Biochemist: We start from a nanobody against an Immunity protein 63 domain-containing protein from Actinomycetes, possibly just one domain of it.

Target: MTTISNDKFIEAVVSAAHRKVIELSEEHIFFNGPDPQVMIHIWRKDGFYFSGTSERSYRPGGEIRANDLTTVKQWLVMELFDHLRLSLHLEDIGIAFRWLSPAPHWSQDLETGELLYEGSSTGIIADISTRAALNLPWFMKHSPERLFEIAHIESTKEVCQALFGMPRVPFAKPTDRQE

Nanobody: QVQLQESGGGLVQAGGSLRLSCAASGGTSSIDVMAWFRQAPGKAREFAAGIDTESGSTDYEDSVKGRFTISRDNAKNTMYLQMNSLKPEDTAVYYCAALIVVFKSGIWRTLSYDYWGKGTQVTVSS

Structure prediction before any mutation:
């Protein structure tokens, strides 16, 4: 049975980023993020899968809650995307600290944090203060494995075409974040 | 599965007091925050008070600060809401809620809680 601690995809992605997975339990791992003061965590609790970060706390703050580990794997590749490319000596696409425009058909219930597809619940909660709320849906169009393959494409124009369906990153405009 | 059961609601005169209890069972060591929400007739459900089960930190809606006190008995897995100086506008169904993971925004006031009790009616007469 595959647990978070023995998931080969997570291990492969983290290793490609020149980081080492540290196991707290079979269902809770962490590793150093690109920012050396931030630990990235992936864990399962009460039937849900979570991703999030910690700095000086022994308890990570959640960013994503999902019913399926696939969503957290997509999040992982997204969070490490620029760092993975730099680790491969490729040009990043500049999304590490940037918000994207809302993906077509996706929205968020700001009272609950739930991501909605065409107005319907997806069962995914994203922290309203992090870029995952806007950015993750773009990555969810692809399997985790395909996302990892896309990270290895040399041309940034081709990367953007594969990820977003256009030759450039769809960065958020000032008006895209109105509440 | 976490299960939450409220008790202690009822009818009380303005200026009076009530103490609500929420007994938690099933997987209770995994709960990060416990909270009370309330819903007055014809209004949206709103946060009233919350407590972080690890740190003991509390948070209160402005309208109840100084009148309500939230506490938790870890040995009994029971959360309490002491409600003093009650006003007619405190009339509502009070719900116990549990959050298994605190999100980075640290917002306890959202309706994103993972488990909910069935609620207990509090009615404050003038």
């Amino acid at each position: 049975m595959t647990t978070i601690s023995n998931d080969k995809f997570i291990e492969a992605v983290v290793s490609a980023a020149h980081r080492k997975v540290i196991e707290l339990s079979e269902e809770h791992i962490f590793f150093n993020g690109p920012d050396p003061q931030v630990m990235i965590h992936i864990w399962r609790k009460d039937g849900f899968y979570f991703s999030g970060t910690s700095e000086r706390s022994y308890r990570p703050g959640g960013e994503i809650r999902a019913n399926d580990l696939t969503t957290v794997k997509q999040w992982l590749v997204m969070e490490l995307f620029d760092h993975l490319r730099l680790s491969l000596h490729l040009e990043d696409i500049g999304i590490a600290f940037r918000w994207l425009s809302p993906a077509p058909h996706w929205s968020q219930d700001l009272e609950t944090g739930e991501l909605l597809y065409e107005g319907s619940s997806t069962g995914i909660i994203a922290d309203i203060s992090t870029r995952a709320a806007l950015n993750l849906p773009w990555f969810m169009k692809h399997s985790p494995e395909r996302l990892f393959e896309i990270a290895h494409i040399e041309s940034t124009k081709e990367v953007c075409q594969a990820l977003f369906g256009m030759p450039r990153v769809p960065f958020a405009k000032p008006t895209d974040r109105q509440e | 599965q976490v299960q939450l059961q409220e008790s202690g609601g009822g009818l009380v005169q303005a200026g009076g007091s009530l103490r609500l209890s929420c007994a938690a069972s099933g997987g209770t060591s995994s709960i990060d925050v416990m909270a009370w929400f309330r819903q007055a007739p014809g209004k949206a459900r709103e946060f009233a008070a919350g407590i972080d089960t690890e740190s003991g930190s509390t948070d209160y809606e402005d309208s109840v600060k100084g009148r309500f006190t939230i506490s938790r008995d870890n040995a009994k897995n029971t959360m309490y809401l002491q409600m003093n100086s009650l006003k007619p506008e405190d009339t509502a169904v009070y719900y116990c809620a549990a959050l298994i993971v605190v999100f980075k925004s640290g917002i306890w006031r959202t309706l994103s809680y993972d488990y909910w009790g069935k609620g207990t009616q509090v009615t404050v007469s003038s």

How does it sit?

Structural biologist: Every structure and every effect on binding here is computed, not measured. Numbering runs sequentially along each chain, without an antibody scheme. The nanobody's D32 in CDR1 and D52 and E54 in CDR2 form salt bridges with target R59, and D32 also pairs with target K45. CDR3 lies along the target's strands: V101 rests on W43 and F50, V102 shares a backbone hydrogen bond with G62, and F103 covers G62 through R65 and I125 through D127.

Biochemist: The first step is S29→I in CDR1, where the serine has no steady contact. What happens?

Structural biologist: Computed binding goes up. The isoleucine lies against target K45 and D46, probably burying some of the lysine's hydrocarbon stem. Although the nanobody's I100 and S112 each lose a contact, this becomes the parent sequence, the one later steps build on.

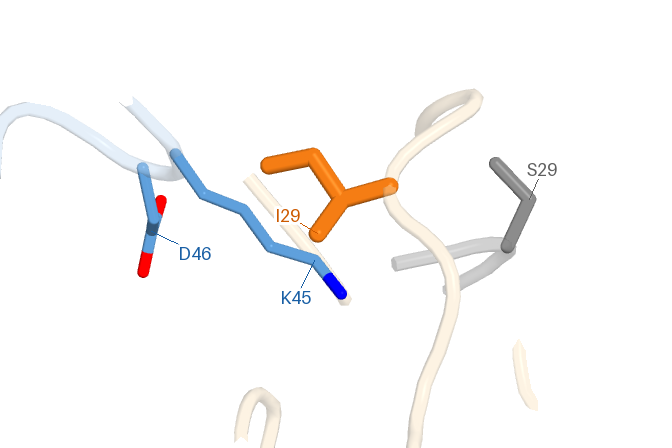
S29→I beside target K45 and D46, with the old side chain gray, the new one orange and target residues blue. In every panel, a dashed line is a polar contact in that particular model; the text counts only contacts that most of the models share.

Biochemist: And D32→N? That aspartate leans on target R59 and forms a salt bridge with it.

Structural biologist: It ranks far lower, and no reliable pose emerges. Asparagine is nearly the same size but neutral, so the charge seems to matter. D32 stays.

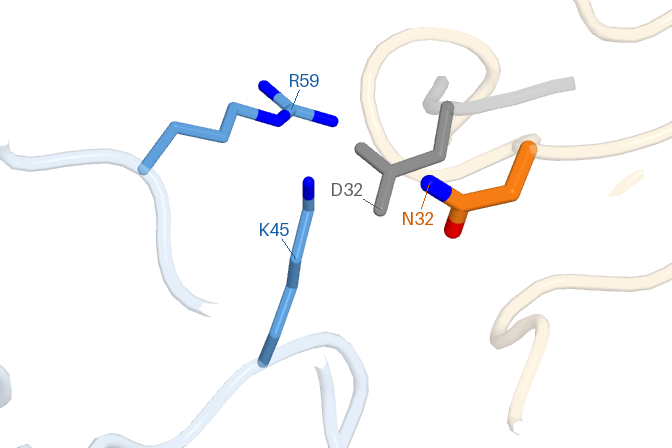
D32→N with target K45 and R59.

Biochemist: What about S30→Y in CDR1? The serine hydrogen-bonds to target K45 through both backbone and side chain.

Structural biologist: That is expected to hurt badly. The nanobody's placement becomes uncertain, perhaps because the ring is too bulky beside K45. We keep the serine.

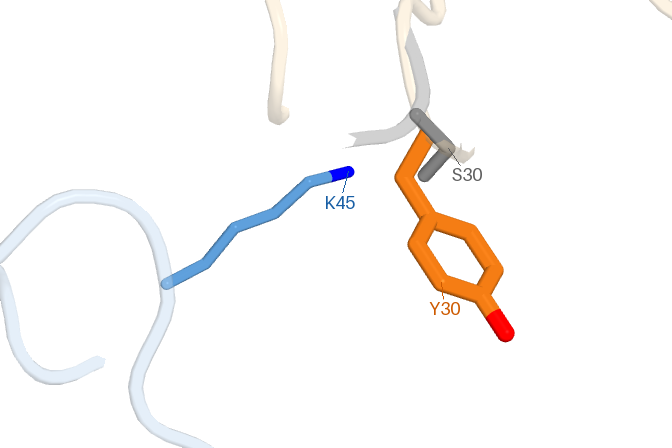
S30→Y near target K45, overlaid on the parent sequence's pose.

Biochemist: Next is I29→S + T110→N. I29 rests on target K45 and D46, while T110 in CDR3 only grazes target E111.

Structural biologist: The modelled interaction gets much weaker, so both are dropped. S29 still touches K45 and hydrogen-bonds to D46, and N110 still only brushes E111. Giving up the isoleucine plausibly costs something, but the asparagine may contribute too.

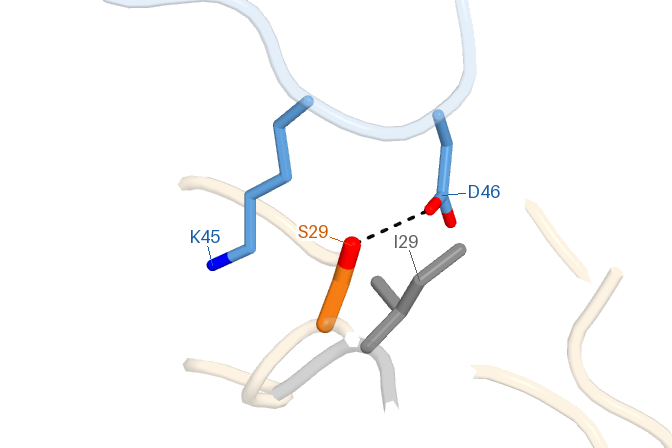
I29→S beside target K45 and D46.

Biochemist: How about G106→L + L111→K? Neither CDR3 residue has a steady contact in the parent sequence.

Structural biologist: The pair is expected to help, and both carry forward. L106 meets target T112, G113 and I128, and K111 meets T112. The nanobody's S105 and R109 gain contacts, while F103 and K104 lose some. Leucine against isoleucine is a natural hydrophobic match, though neither substitution can be credited alone.

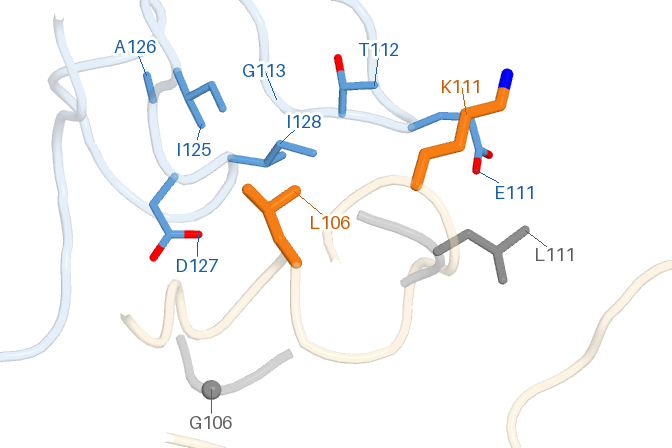
G106→L + L111→K near target E111 to G113 and I125 to I128, with the earlier nanobody overlaid on the new pose.

Biochemist: Then I29→V + S30→T, where I29 touches target K45 and D46 and S30 hydrogen-bonds to K45?

Structural biologist: Computed binding is about the same. Valine keeps both contacts and threonine keeps the hydrogen bonds, as one might expect of close chemical relatives. The parent sequence stands.

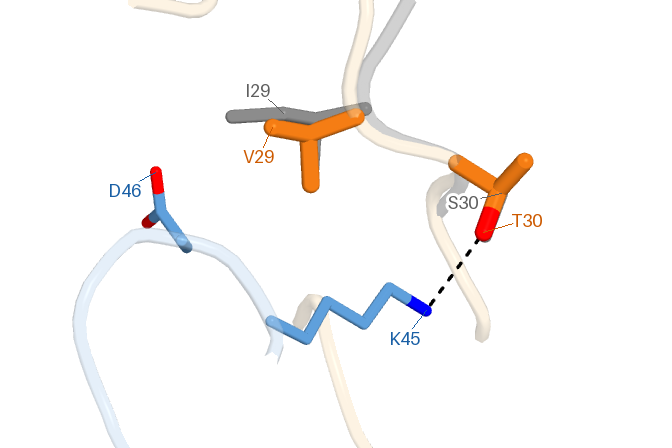
I29→V + S30→T with target K45 and D46.

Biochemist: Now D32→V + V102→Y. D32 bridges target K45 and R59, and V102 pairs backbone to backbone with target G62.

Structural biologist: Computed binding goes down sharply, with no dependable pose, and neither is kept. Losing the charge would fit the D32→N result, but the tyrosine could also disturb the backbone pairing.

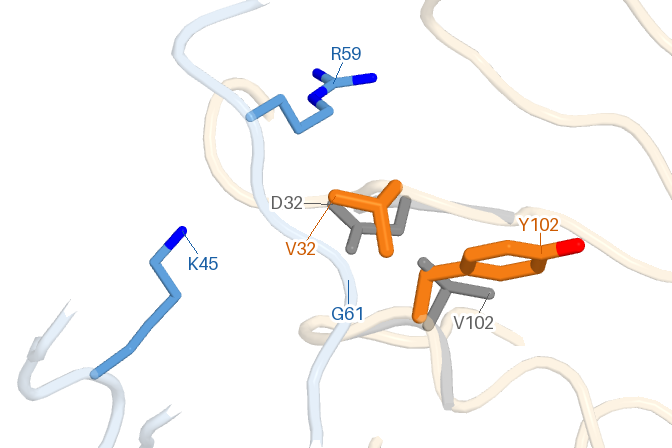
D32→V + V102→Y near target K45, R59 and G61.

Biochemist: What of E54→Y + L99→A + W108→R? E54 has a salt bridge with target R59 and a hydrogen bond to target S57. The two CDR3 residues have no steady contact.

Structural biologist: This ranks higher and becomes the parent sequence. Y54 lies against S57 and R59, while A99 and R108 still make no steady contact. An aromatic ring can sit well against arginine, which may make up for the salt bridge, but the other two could act through loop shape.

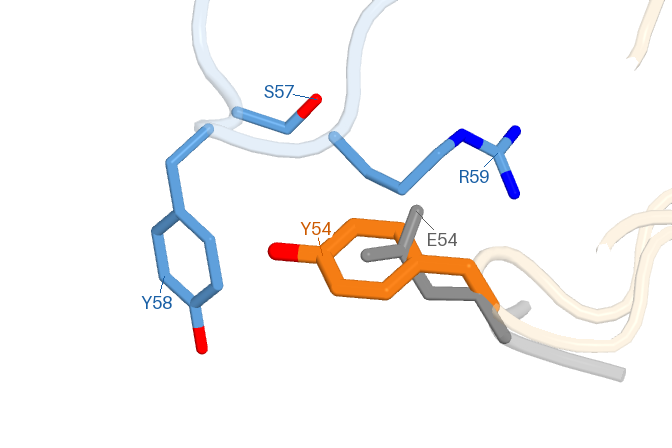
E54→Y with target S57, Y58 and R59.

Biochemist: And D32→I + K104→R? D32 still pairs with target K45 and R59, and the backbone of K104 in CDR3 bonds to target D127.

Structural biologist: The modelled interaction gets far weaker and the pose is unresolved, so both are discarded. Again a neutral residue replaces D32, which is a likely cause, though the arginine's share is unknown.

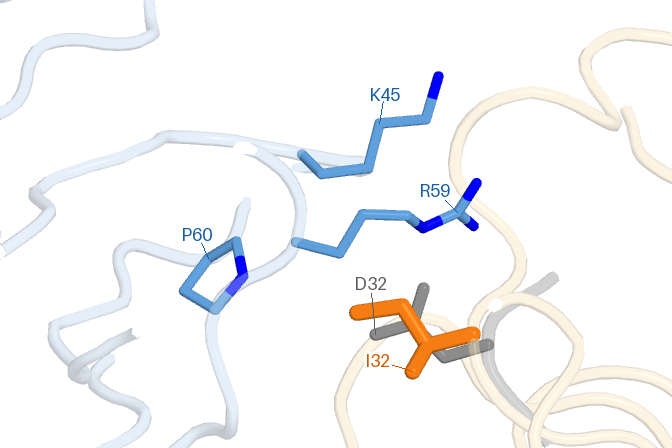
D32→I near target K45, R59 and P60.

Biochemist: Next, F103→L. The ring touches target F50, G62 through R65, and D127.

Structural biologist: It ranks much lower, with no trustworthy placement. Leucine is hydrophobic too, so the site probably needs the broad, flat ring to span those strands. F103 remains.

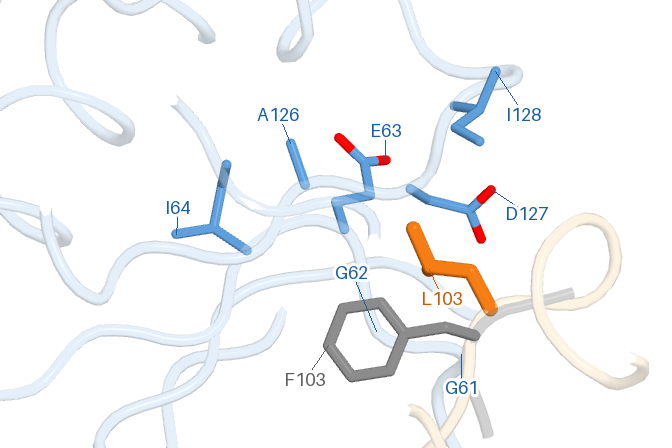
F103→L near target G61 to I64 and A126 to I128, overlaid on the parent sequence's pose.

Biochemist: What about I100→D + S105→R in CDR3? I100 rests on target K45 and D46, with a backbone bond to K45. S105 hydrogen-bonds to target D127 and the backbone of I128.

Structural biologist: They are expected to hurt a great deal and are left behind. There is no reliable pose to inspect, but aspartate could be repelled by D46, and arginine may not fit where serine does.

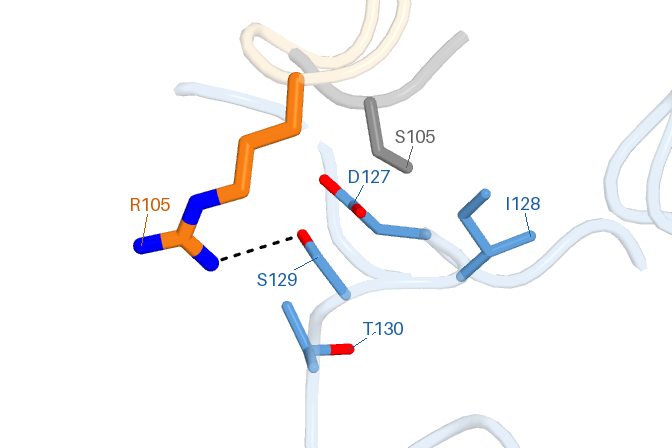
S105→R beside target D127, I128, S129 and T130.

Biochemist: And D52→R + S105→N? D52 pairs with target R59, and S105 has those same bonds to D127 and I128.

Structural biologist: Computed binding goes down steeply and the pose is again uncertain, so the parent sequence holds. Arginine would face a like charge in R59, and even asparagine may be too large at 105. Either could be responsible.

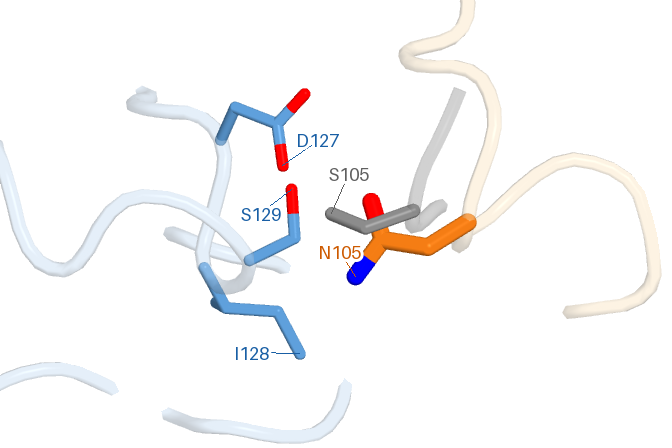
S105→N with target D127, I128 and S129.

Biochemist: Then V33→Y + S112→V, in CDR1 and CDR3. Neither old residue steadily touches the target.

Structural biologist: The modelled interaction gets stronger, and both are kept. Neither new residue makes a steady contact, so their own contacts don't explain it. The nanobody's K111 gains a salt bridge with target E114, though it also nears the positive R65. A shift in CDR3 is one possibility.

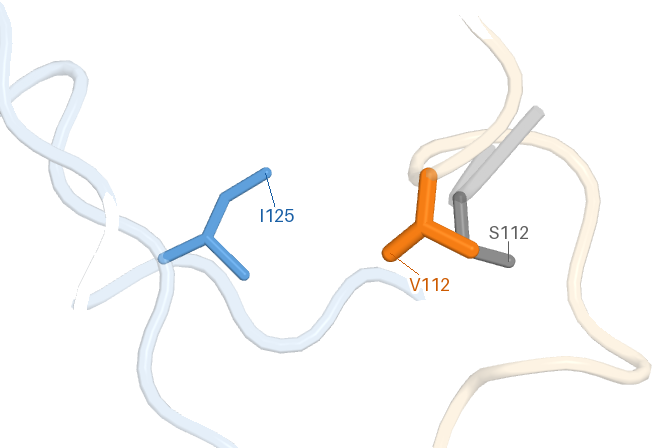
S112→V near target I125.

Biochemist: How does S30→R + R109→Y + Y115→F fare? S30 bonds to target K45. In CDR3, R109 pairs with target E111 and bonds to the L110 backbone, and Y115 hydrogen-bonds to target D46.

Structural biologist: It ranks far lower and is set aside. R30 keeps only the backbone bond, Y109 merely rests on E111, and F115 hardly reaches D46. All three lose polar contacts, and R30 puts a positive charge near K45, so the cost may be shared.

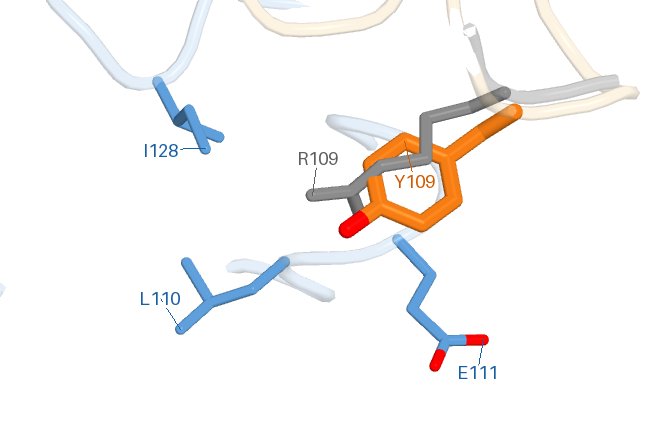
R109→Y with target L110, E111 and I128.

Biochemist: What about S30→T + I100→L + D114→R? S30 bonds to target K45, I100 touches K45, D46 and F50, and D114 in CDR3 sits near the like-charged target D46.

Structural biologist: The ranking is essentially unchanged, so the parent sequence stays. L100 preserves the isoleucine's contacts, R114 forms a salt bridge with D46, and T30 retains only its backbone bond. Gains and losses may cancel, or each may be small.

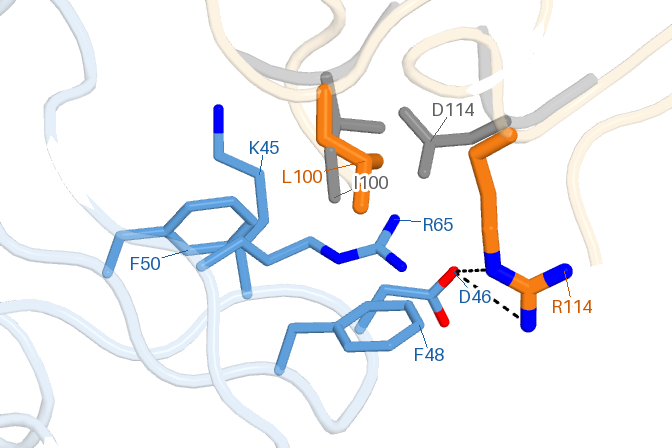
I100→L + D114→R among target K45, D46, F48, F50 and R65.

Biochemist: And D52→Y + R109→F? Their salt bridges are to target R59 and E111, respectively.

Structural biologist: The modelled interaction gets much weaker, no convincing pose appears, and neither is adopted. Removing both charges is a plausible cause, but their effects can't be separated.

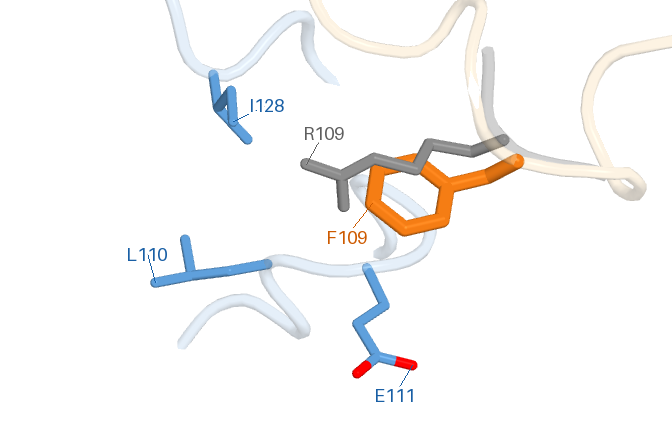
R109→F near target L110, E111 and I128.

Biochemist: Which design comes out best overall?

Structural biologist: The one carrying S29→I + V33→Y + E54→Y + L99→A + G106→L + W108→R + L111→K + S112→V. It ranks far higher than the start, and its predicted interface is confident.

Final sequence: QVQLQESGGGLVQAGGSLRLSCAASGGTISIDYMAWFRQAPGKAREFAAGIDTYSGSTDYEDSVKGRFTISRDNAKNTMYLQMNSLKPEDTAVYYCAAAIVVFKSLIRRTKVYDYWGKGTQVTVSS

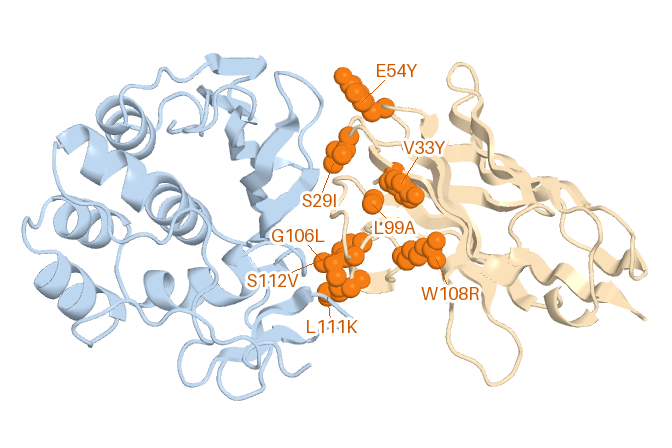
The whole final complex, with the target pale blue, the nanobody pale orange and side chains that differ from the start as orange spheres.

Biochemist: So what does this target want from a binder?

Structural biologist: The predictions favor negative charge facing target K45 and R59, most clearly at nanobody position 32 and probably at 52, whereas 54 accepts tyrosine. Beside K45 they favor an aliphatic residue at 29 and a small serine or threonine at 30. In CDR3, they favor phenylalanine at 103 across the strands, with isoleucine or leucine at 100 and the backbone pairing of 102 with target G62 preserved.

Less certainly, since these changed only in combinations, they favor serine at 105 by target D127, leucine at 106 against I128, arginine at 109 and lysine at 111 facing E111 and E114, and tyrosine at 115 by D46. They argue against neutralizing 32, putting bulk at 30 or trading the ring at 103 for leucine, and probably against enlarging 105 or removing the charges at 52 and 109.